The target is a MoaD/ThiS family protein from Arcanobacterium, and the binder is an antibody Fv with a heavy chain (H:) and a light chain (L:), each numbered sequentially from its first residue.

Target sequence: MNIKIRYFASAAAAAGITEDTYALAENSTIATLIDAITTKHASLPNGSDLVRILGFSSFLLDGRHASSETIIPAGSVSIDVLPPFAGG

Starting binder, the first template: VH: EVQLLESGGGLVQPGGSLRLSCAASGFTFSGSVMSWVRQAPGKGLEWVSAIETILDIIYYADSVKGRFTISRDNSKNTLYLQMNSLRAEDTAVYYCAKMQTLFNEDGFWGQGTLVTVSS VL: DIQMTQSPSSLSASVGDRVTITCRASQSVFIALNWYQQKPGKAPKLLIYADDERQSGVPSRFSGSGSGTDFTLTISSLQPEDFATYYCQQGFTVPLTFGQGTKVEIK

In silico complex, binder last:
Amino acid sequence: MNIKIRYFASAAAAAGITEDTYALAENSTIATLIDAITTKHASLPNGSDLVRILGFSSFLLDGRHASSETIIPAGSVSIDVLPPFAGG
Amino acid sequence: EVQLLESGGGLVQPGGSLRLSCAASGFTFSGSVMSWVRQAPGKGLEWVSAIETILDIIYYADSVKGRFTISRDNSKNTLYLQMNSLRAEDTAVYYCAKMQTLFNEDGFWGQGTLVTVSS
Amino acid sequence: DIQMTQSPSSLSASVGDRVTITCRASQSVFIALNWYQQKPGKAPKLLIYADDERQSGVPSRFSGSGSGTDFTLTISSLQPEDFATYYCQQGFTVPLTFGQGTKVEIK
Repeated sequence: MNIKIRYFASAAAAAGITEDTYALAENSTIATLIDAITTKHASLPNGSDLVRILGFSSFLLDGRHASSETIIPAGSVSIDVLPPFAGG
Repeated sequence: EVQLLESGGGLVQPGGSLRLSCAASGFTFSGSVMSWVRQAPGKGLEWVSAIETILDIIYYADSVKGRFTISRDNSKNTLYLQMNSLRAEDTAVYYCAKMQTLFNEDGFWGQGTLVTVSS
Repeated sequence: DIQMTQSPSSLSASVGDRVTITCRASQSVFIALNWYQQKPGKAPKLLIYADDERQSGVPSRFSGSGSGTDFTLTISSLQPEDFATYYCQQGFTVPLTFGQGTKVEIK
């Protein structure tokens, strides 16, 4: 399944991009997605900052608040990463 | 249980300085967004400053920029507010707050400490 | 800056009443609207975060609703301990801003 991610504020700065996509197995959770982001950014600039920012960010799954245990539905979904003060 | 204990308030003359402390316990301090919020007597709540304690991202209200400095010591689980060039309009109860920024974590406020700026 | 406007500024109600307080933001505050309760001489207490999420230990008679710019705190059956001042607050954009407060008094 394909997941579109939007990073806001400090998360975007640390990611070095404002949008990205991930392909994950069925029944993956938000926690699984965080692990995938961590793996991708492990060798990228500011990857450790992004991982720390993810730990105190809120996640929206198709505009609704999701926890780390939330199962990502099949198909195409959109996930927003909102660190504190997401509007700047 | 989360506890936030403010100290360092008191009476000070205009132009003077005070340093407020907030001793924190019962949560992971280094993973938190901490804030100072003040309330003038008989008035509403006014945000003063915030710090994100992992990356040290710091924010100030315009009314205090250049006069107040927020800081922290993670080894002591303590938040600070250095207040310089105090004015009468800074008179308020100052609250230390742990902001609600993580799913499954609660937000908490301390009891406050009174700062009075008067001749 | 995002201005937060509460209505009404005060109300009188009886135990058991349904109470509704509204909060309007001058701009969208995107999943960052909080509600606080404050009793005289006490610190504020967080009731609702992220527009409609109850903090642990908050009774189910408190609920938040709305999104974007228009928000409501509802107390479904007012209890004696609920007589207090209530504030909305946006956490989306610095400076963080509070509404002016709504005092709920005994009728």

Every structure and every change in binding described here was computed, not measured, so each should be read as a prediction.

The first variant carried H:p.Leu102Ile, in CDR-H3. Introduced into the template, it produced a predicted loss in binding to the target, so the template stayed as it was. Neither the old leucine nor the new isoleucine made a steady contact with the target in the models. The two side chains are equally greasy and differ mainly in where they branch, and the contacts do not explain the loss.

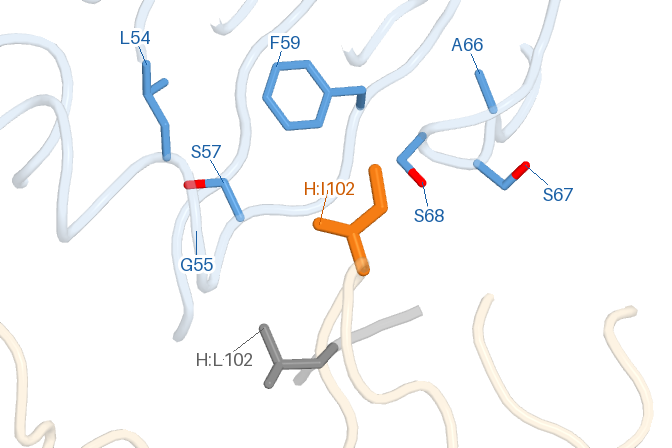
H:p.Leu102Ile, with the old side chain in gray, the new one in orange and nearby target residues, including Leu54, Ser57 and Phe59, in blue. Here and below, any dashes link polar atoms that lie close in one sampled model; only those that persist from model to model count as bonds in the text.

Next came H:p.Thr53Ser, in CDR-H2. Ranked against the template, this variant was predicted to be the better binder, and serine 53 was carried forward into a new template. Threonine had made no steady contact, and serine only brushed the target's Arg52. The clearer change was in CDR-H3, where the side chain of H:Asn104 gained a hydrogen bond to the backbone of the target's Phe56. That bond may have contributed to the gain, although the model does not show how losing one methyl group at position 53 would have brought it about.

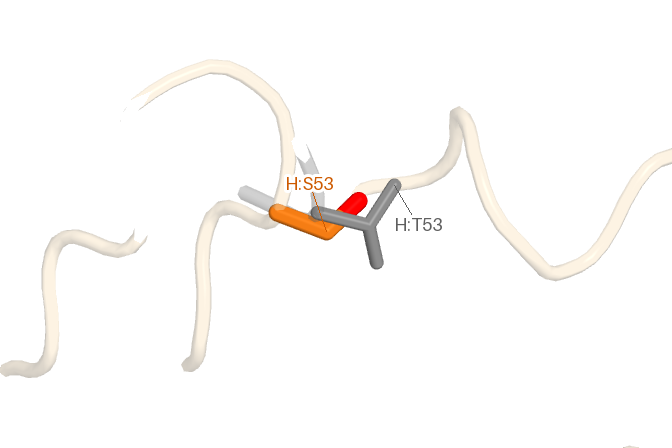
H:p.Thr53Ser, old and new side chains, with no target residue close enough to be drawn.

The following variant tested H:p.Val33Ile, in CDR-H1. With it in place, the target was predicted to be engaged worse than by the template, which was kept. Valine 33 rested against the target's Pro84 and Phe85; isoleucine kept both and added Phe56. Elsewhere, the side chain of H:Asn104 lost its hydrogen bond to the backbone of the target's Ser57. The extra carbon perhaps took up room that this snug spot could not spare, so that one more greasy contact did not pay for itself.

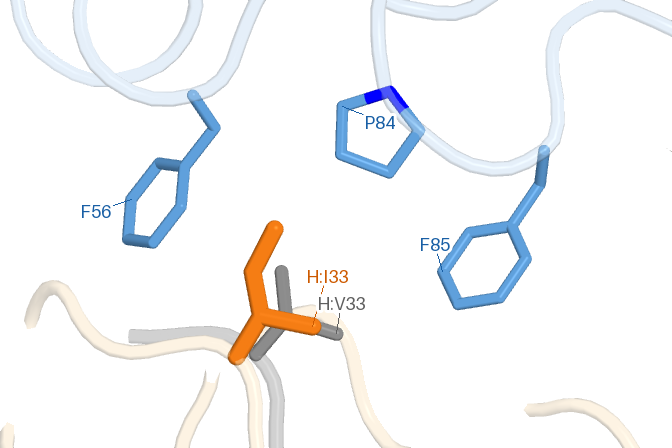
H:p.Val33Ile, with the old binder laid onto the new pose, beside the target's Phe56, Pro84 and Phe85.

Three mutations then went in together: H:p.Gly31Asp + H:p.Gln100Asp + L:p.Phe92Trp, in CDR-H1, CDR-H3 and CDR-L3. Affinity for the target was predicted to decrease, and the template did not change. Aspartate 31 formed a salt bridge with the target's Arg52, where glycine had only grazed Phe56, and aspartate 100 lay against Phe56. Tryptophan 92 kept phenylalanine's contacts with the target's Ala86 and Gly87, including the backbone hydrogen bonds, and reached Phe8 and Leu82 as well. The binder also shifted, and H:Phe103 lost its backbone hydrogen bond to the target's Ser58. One possible cost was aspartate 100, a charged group set against an aromatic ring, but the trio cannot be pulled apart.

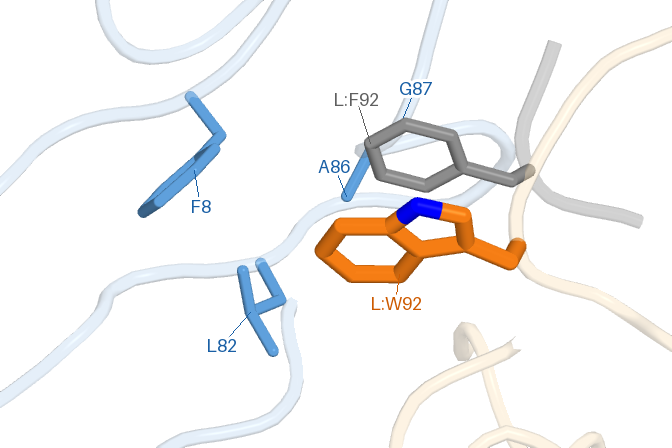
L:p.Phe92Trp beside the target's Phe8, Leu82, Ala86 and Gly87.

H:p.Phe103Ser, in CDR-H3, was tried alone. Introduced into the template, it produced a large predicted loss in binding, and it was not kept. Phenylalanine 103 had lain against the target's His65 while its backbone hydrogen-bonded to Ser58. Serine did neither and came only loosely near Gly55. The binder shifted, H:Leu102 let go of the target's Ser58 and Leu82, and H:Asn104 lost its bond to Phe56. Serine is probably too small and too polar to replace the large ring that helped hold this loop in place.

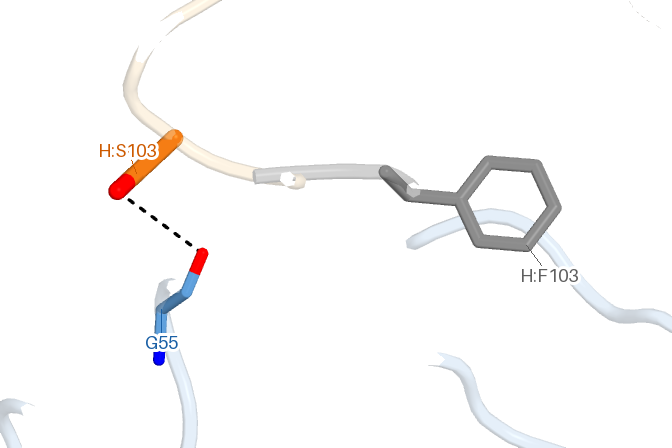
H:p.Phe103Ser, with the old binder laid onto the new pose, beside the target's Gly55.

The next variant combined H:p.Glu52Asn + H:p.Ile58Thr, both in CDR-H2, with L:p.Gly91Ile in CDR-L3. Ranked against the template, it was predicted to be far worse, and the template stood. In the template, glutamate 52 and isoleucine 58 had no steady contact with the target, and glycine 91 only skimmed Phe85. The modelling did not settle on a trustworthy placement for the variant, so there are no new contacts to interpret. Swapping glycine for a bulky, branched residue may have crowded the light-chain loop, but nothing here separates the three mutations.

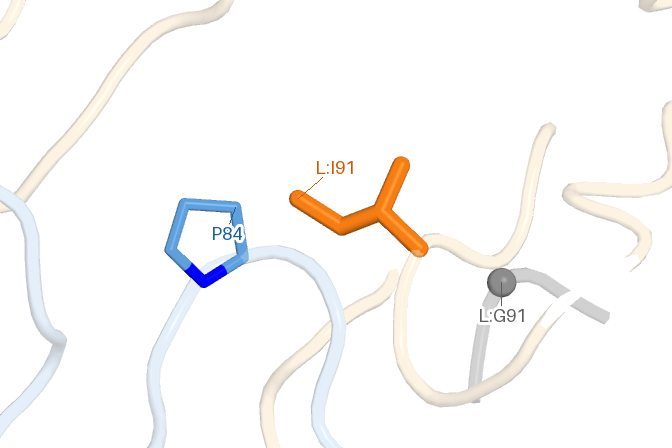
L:p.Gly91Ile beside the target's Pro84.

Another trio followed: H:p.Ser53Glu + H:p.Ile54Thr in CDR-H2, and L:p.Val94Gly in CDR-L3. With these in place, the target was predicted to be engaged much worse than by the template, which was retained. Glutamate 53 found no steady partner. Threonine 54 still touched the target's Arg52 but lost Phe56 and the backbone hydrogen bond to Arg52. Glycine 94 kept its backbone hydrogen bond with the target's Gly88 but, having no side chain, gave up Phe85. The pose moved too. Loss of greasy surface at positions 54 and 94 is a plausible cause, with the share of each unknown.

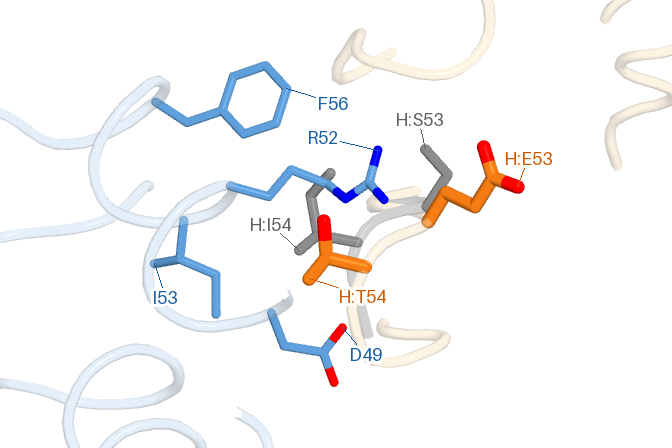
H:p.Ser53Glu and H:p.Ile54Thr, with the old binder laid onto the new pose, beside the target's Asp49, Arg52, Ile53 and Phe56.

L:p.Phe92Val, in CDR-L3, was then tested singly. Affinity for the target was predicted to fall sharply, and phenylalanine stayed in the template. That phenylalanine covered the target's Ala86 and Gly87 and shared backbone hydrogen bonds with both. No reliable pose emerged with valine, so its contacts cannot be compared. Valine is much smaller and has no ring, which may have left this stretch of the target poorly covered.

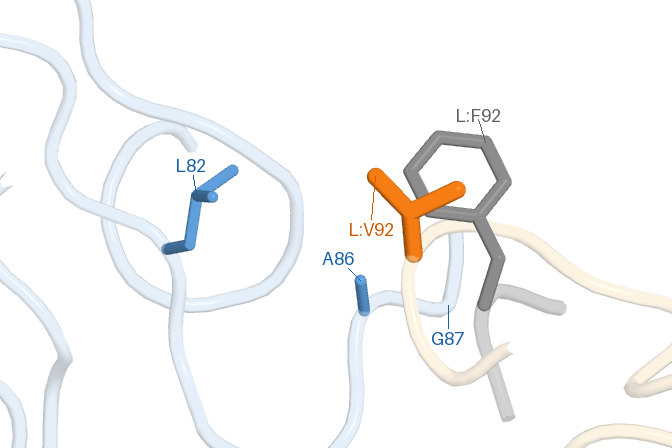
L:p.Phe92Val beside the target's Leu82, Ala86 and Gly87.

L:p.Phe30Met, in CDR-L1, came next. Introduced into the template, it produced a predicted loss in binding, and it was not carried forward. Phenylalanine 30 had touched the target's Phe8, Leu60 and Leu82; methionine kept only Leu82. The pose shifted, and in CDR-H3 H:Leu102 traded Ser58 and Leu82 for Phe59, while H:Phe103 lost its backbone hydrogen bond to Ser58. Methionine is greasy but lacks a flat ring, and probably covered this hydrophobic patch less fully.

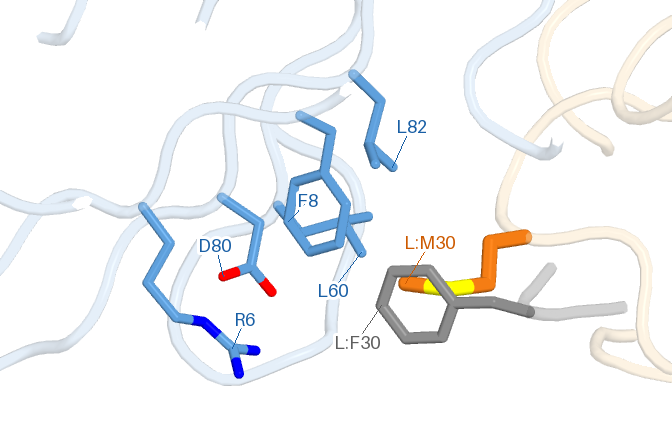
L:p.Phe30Met beside the target's Arg6, Phe8, Leu60, Asp80 and Leu82.

The next variant joined H:p.Asn104Ser in CDR-H3 to L:p.Val29Ile in CDR-L1 and L:p.Gly91Thr in CDR-L3. Ranked against the template, it was predicted to be worse, and the template was unchanged. The asparagine side chain had hydrogen-bonded to the backbone of the target's Phe56 and Ser57; serine made no steady contact. Position 29 touched nothing before or after, and position 91 only skimmed Phe85 in both models. The pose shifted, and H:Phe103 again lost its backbone bond to Ser58. Serine's shorter side chain may have been unable to span the gap, though the mutations were not tested apart.

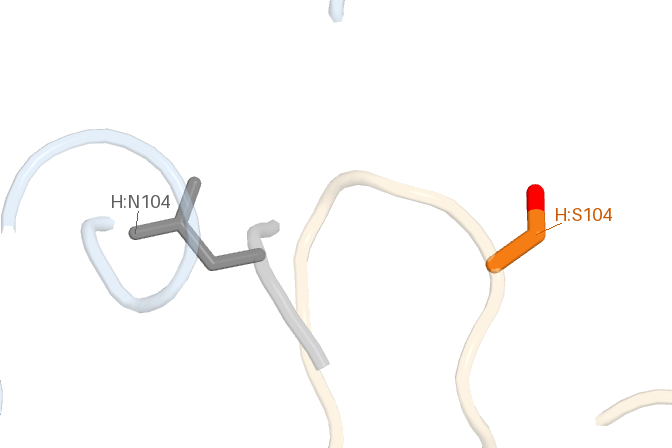
H:p.Asn104Ser, with the old binder laid onto the new pose and no target residue close enough to be drawn.

Three heavy-chain mutations followed: H:p.Gly31Ser in CDR-H1, with H:p.Leu102Phe + H:p.Asn104Glu in CDR-H3. With them in place, the target was predicted to be engaged about as well as by the template, which was kept. Serine 31 rested more firmly on the target's Phe56, and phenylalanine 102 kept Ser58 and Leu82 while adding Ala86. Against that, glutamate 104 lost both of asparagine's hydrogen bonds, and H:Phe103 lost its backbone bond to Ser58. The new contacts may have offset the lost bonds.

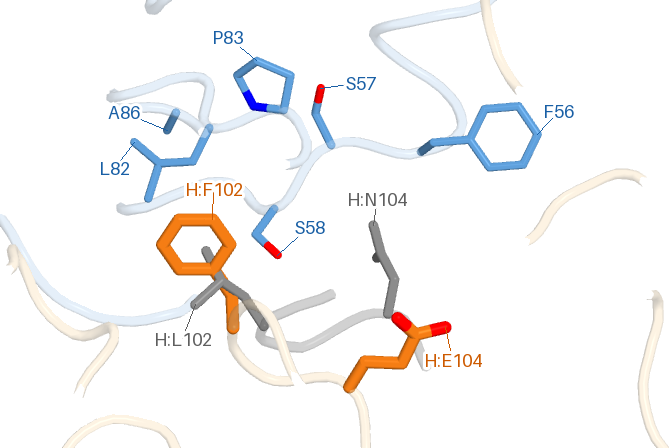
H:p.Leu102Phe and H:p.Asn104Glu beside target residues including Phe56, Ser57, Ser58, Leu82 and Ala86.

H:p.Tyr59Trp, in CDR-H2, was tried alone. Affinity for the target was predicted to drop by a large margin, and tyrosine remained. Both side chains lay against the target's Phe85, so the direct contact survived. What disappeared was in CDR-H3, where H:Asn104 lost its hydrogen bonds to Phe56 and Ser57. Tryptophan's greater bulk may have disturbed the surrounding fit.

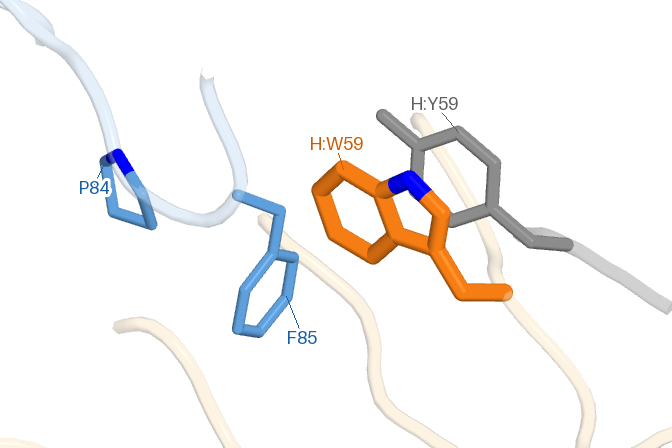
H:p.Tyr59Trp beside the target's Pro84 and Phe85.

Next were H:p.Leu55Gly + H:p.Tyr59Phe in CDR-H2, together with L:p.Phe92Tyr in CDR-L3. Introduced into the template, they produced a large predicted loss in binding, and none was kept. Leucine 55 had covered the target's Asp49 and Ile53, and glycine touched nothing. Phenylalanine 59 still met Phe85, and tyrosine 92 kept every listed contact with Ala86 and Gly87. The pose shifted, costing H:Ile54 its backbone hydrogen bond to Arg52 and its contact with Phe56. The missing leucine side chain is the most visible local loss, but the blame cannot be assigned with certainty.

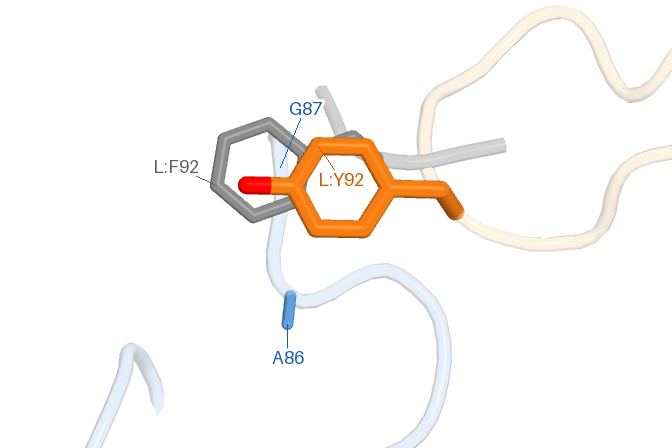
L:p.Phe92Tyr beside the target's Ala86 and Gly87.

Another combination was H:p.Tyr59Leu in CDR-H2 with H:p.Phe103Thr + H:p.Asn104Gln in CDR-H3. Ranked against the template, this variant was predicted to be far worse, and the template held. In the template, these positions supplied the contact with Phe85, the contact with His65 and the side-chain hydrogen bonds to the backbone of Phe56 and Ser57. The new model gave no dependable placement, so their fate is unclear. Two aromatic rings were lost at once, which may have mattered.

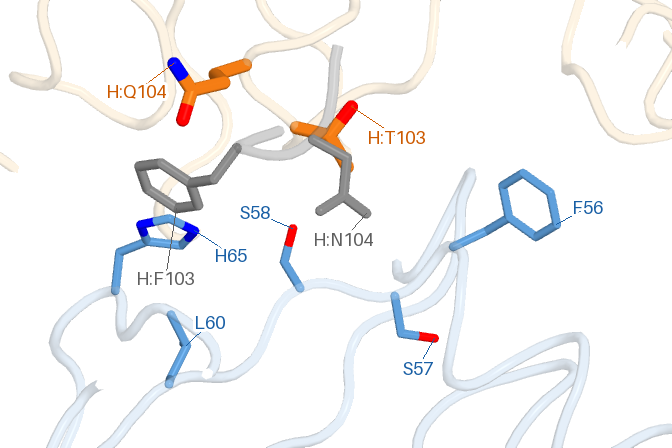
H:p.Phe103Thr and H:p.Asn104Gln beside the target's Phe56, Ser57, Ser58, Leu60 and His65.

L:p.Leu96Phe, in CDR-L3, was a single mutation. With it in place, the target was predicted to be engaged far worse than by the template, so leucine was retained. Leucine 96 had rested on the target's Phe85. The phenylalanine variant yielded no pose firm enough to read contacts from. A larger, rigid ring may simply not have fitted the space that leucine filled.

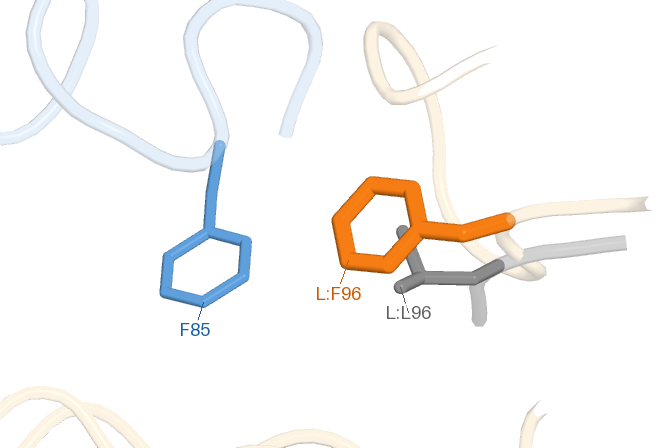
L:p.Leu96Phe beside the target's Phe85.

L:p.Phe30Leu returned to CDR-L1. Affinity for the target was predicted to decrease, and phenylalanine 30 stayed. Like methionine at this position, leucine kept the target's Leu82 but lost Phe8 and Leu60. The pose shifted, H:Val33 came away from Pro84, and H:Ile54 lost its backbone hydrogen bond to Arg52. Leucine is hydrophobic but smaller than phenylalanine, and probably left part of the patch uncovered.

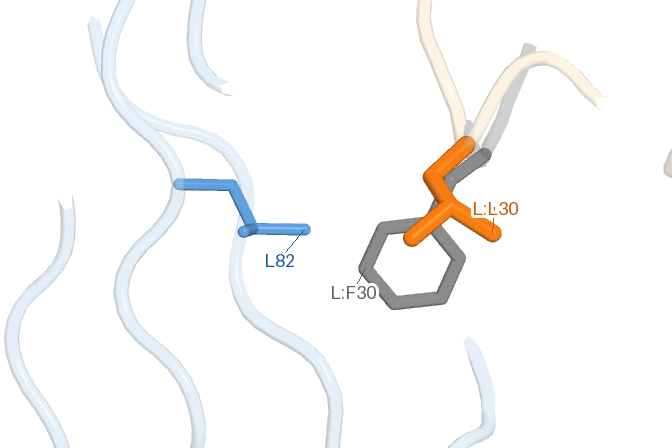
L:p.Phe30Leu, with the old binder laid onto the new pose, beside the target's Leu82.

The next variant combined H:p.Gly31Arg in CDR-H1, H:p.Thr101Val in CDR-H3 and L:p.Phe92Trp in CDR-L3. Introduced into the template, the three produced a predicted gain in binding, and all were carried forward. Arginine 31 lay against the target's Phe56, which glycine had only grazed. Valine 101 settled on Pro84, where threonine's contact had been loose. Tryptophan 92 held Ala86 and Gly87 and added Phe8 and Leu82, though its backbone bonding was now to Gly87 alone and L:Phe30 gave up Phe8. Broader hydrophobic contact probably helped, but the three were never separated, and the same tryptophan had also appeared in a variant predicted to be worse.

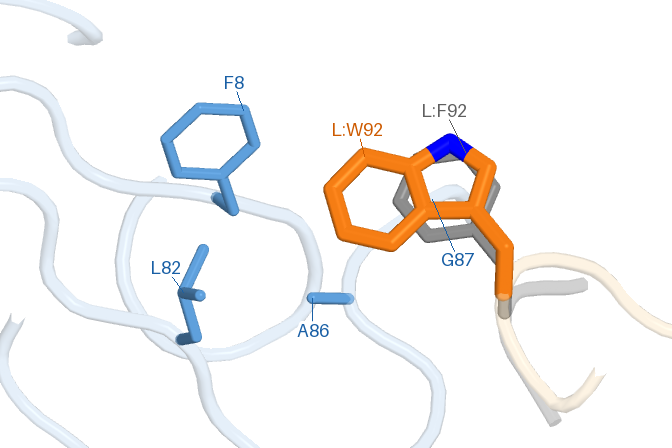
L:p.Phe92Trp, in the variant with H:p.Gly31Arg and H:p.Thr101Val, beside the target's Phe8, Leu82, Ala86 and Gly87.

That was the last variant, and it was the overall best, predicted to bind far better than the starting design. It differs from the start by H:p.Gly31Arg, H:p.Thr53Ser, H:p.Thr101Val and L:p.Phe92Trp. Confidence in its modelled interface is only moderate.

Final binder: VH: EVQLLESGGGLVQPGGSLRLSCAASGFTFSRSVMSWVRQAPGKGLEWVSAIESILDIIYYADSVKGRFTISRDNSKNTLYLQMNSLRAEDTAVYYCAKMQVLFNEDGFWGQGTLVTVSS VL: DIQMTQSPSSLSASVGDRVTITCRASQSVFIALNWYQQKPGKAPKLLIYADDERQSGVPSRFSGSGSGTDFTLTISSLQPEDFATYYCQQGWTVPLTFGQGTKVEIK

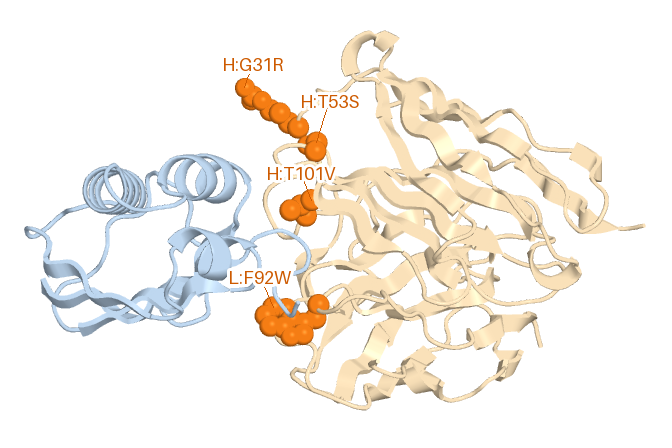
The whole final complex, with the target in pale blue, the binder in pale orange and the side chains that differ from the start shown as orange spheres.

Taken together, the predictions favor a binder that lays fitted, mostly hydrophobic side chains over the target's Phe8, Leu60 and Leu82 and along its tail from Pro84 to Gly88, while the heavy chain also grips the stretch from Arg52 to Ser58. On the light chain, position 30 favors phenylalanine, since methionine and leucine each lost ground alone. Position 92 favors a large aromatic: valine alone was far worse, while tryptophan's outcome depended on its partners. Position 96 favors leucine over phenylalanine.

On the heavy chain, position 33 favors valine over the slightly larger isoleucine, and position 59 favors tyrosine: tryptophan failed even though it still touched Phe85, and phenylalanine and leucine appeared only in losing combinations. Position 103 favors phenylalanine, as serine alone was far worse and threonine fell within a losing group. Serine at position 53 was favored over threonine. Leucine at 55, isoleucine at 54 and light-chain valine at 94 look worth keeping, but they were altered only in groups. So were arginine at 31 and valine at 101, which belong to the best design without individual proof.

Asparagine at 104 offers useful hydrogen bonds, yet a variant with glutamate there held level, so those bonds may be replaceable. The predictions advise against trimming the large contact residues, and equally against assuming that bigger is better where the fit is already close. They also show that a new contact, even a salt bridge, does not guarantee a gain if the rest of the interface shifts.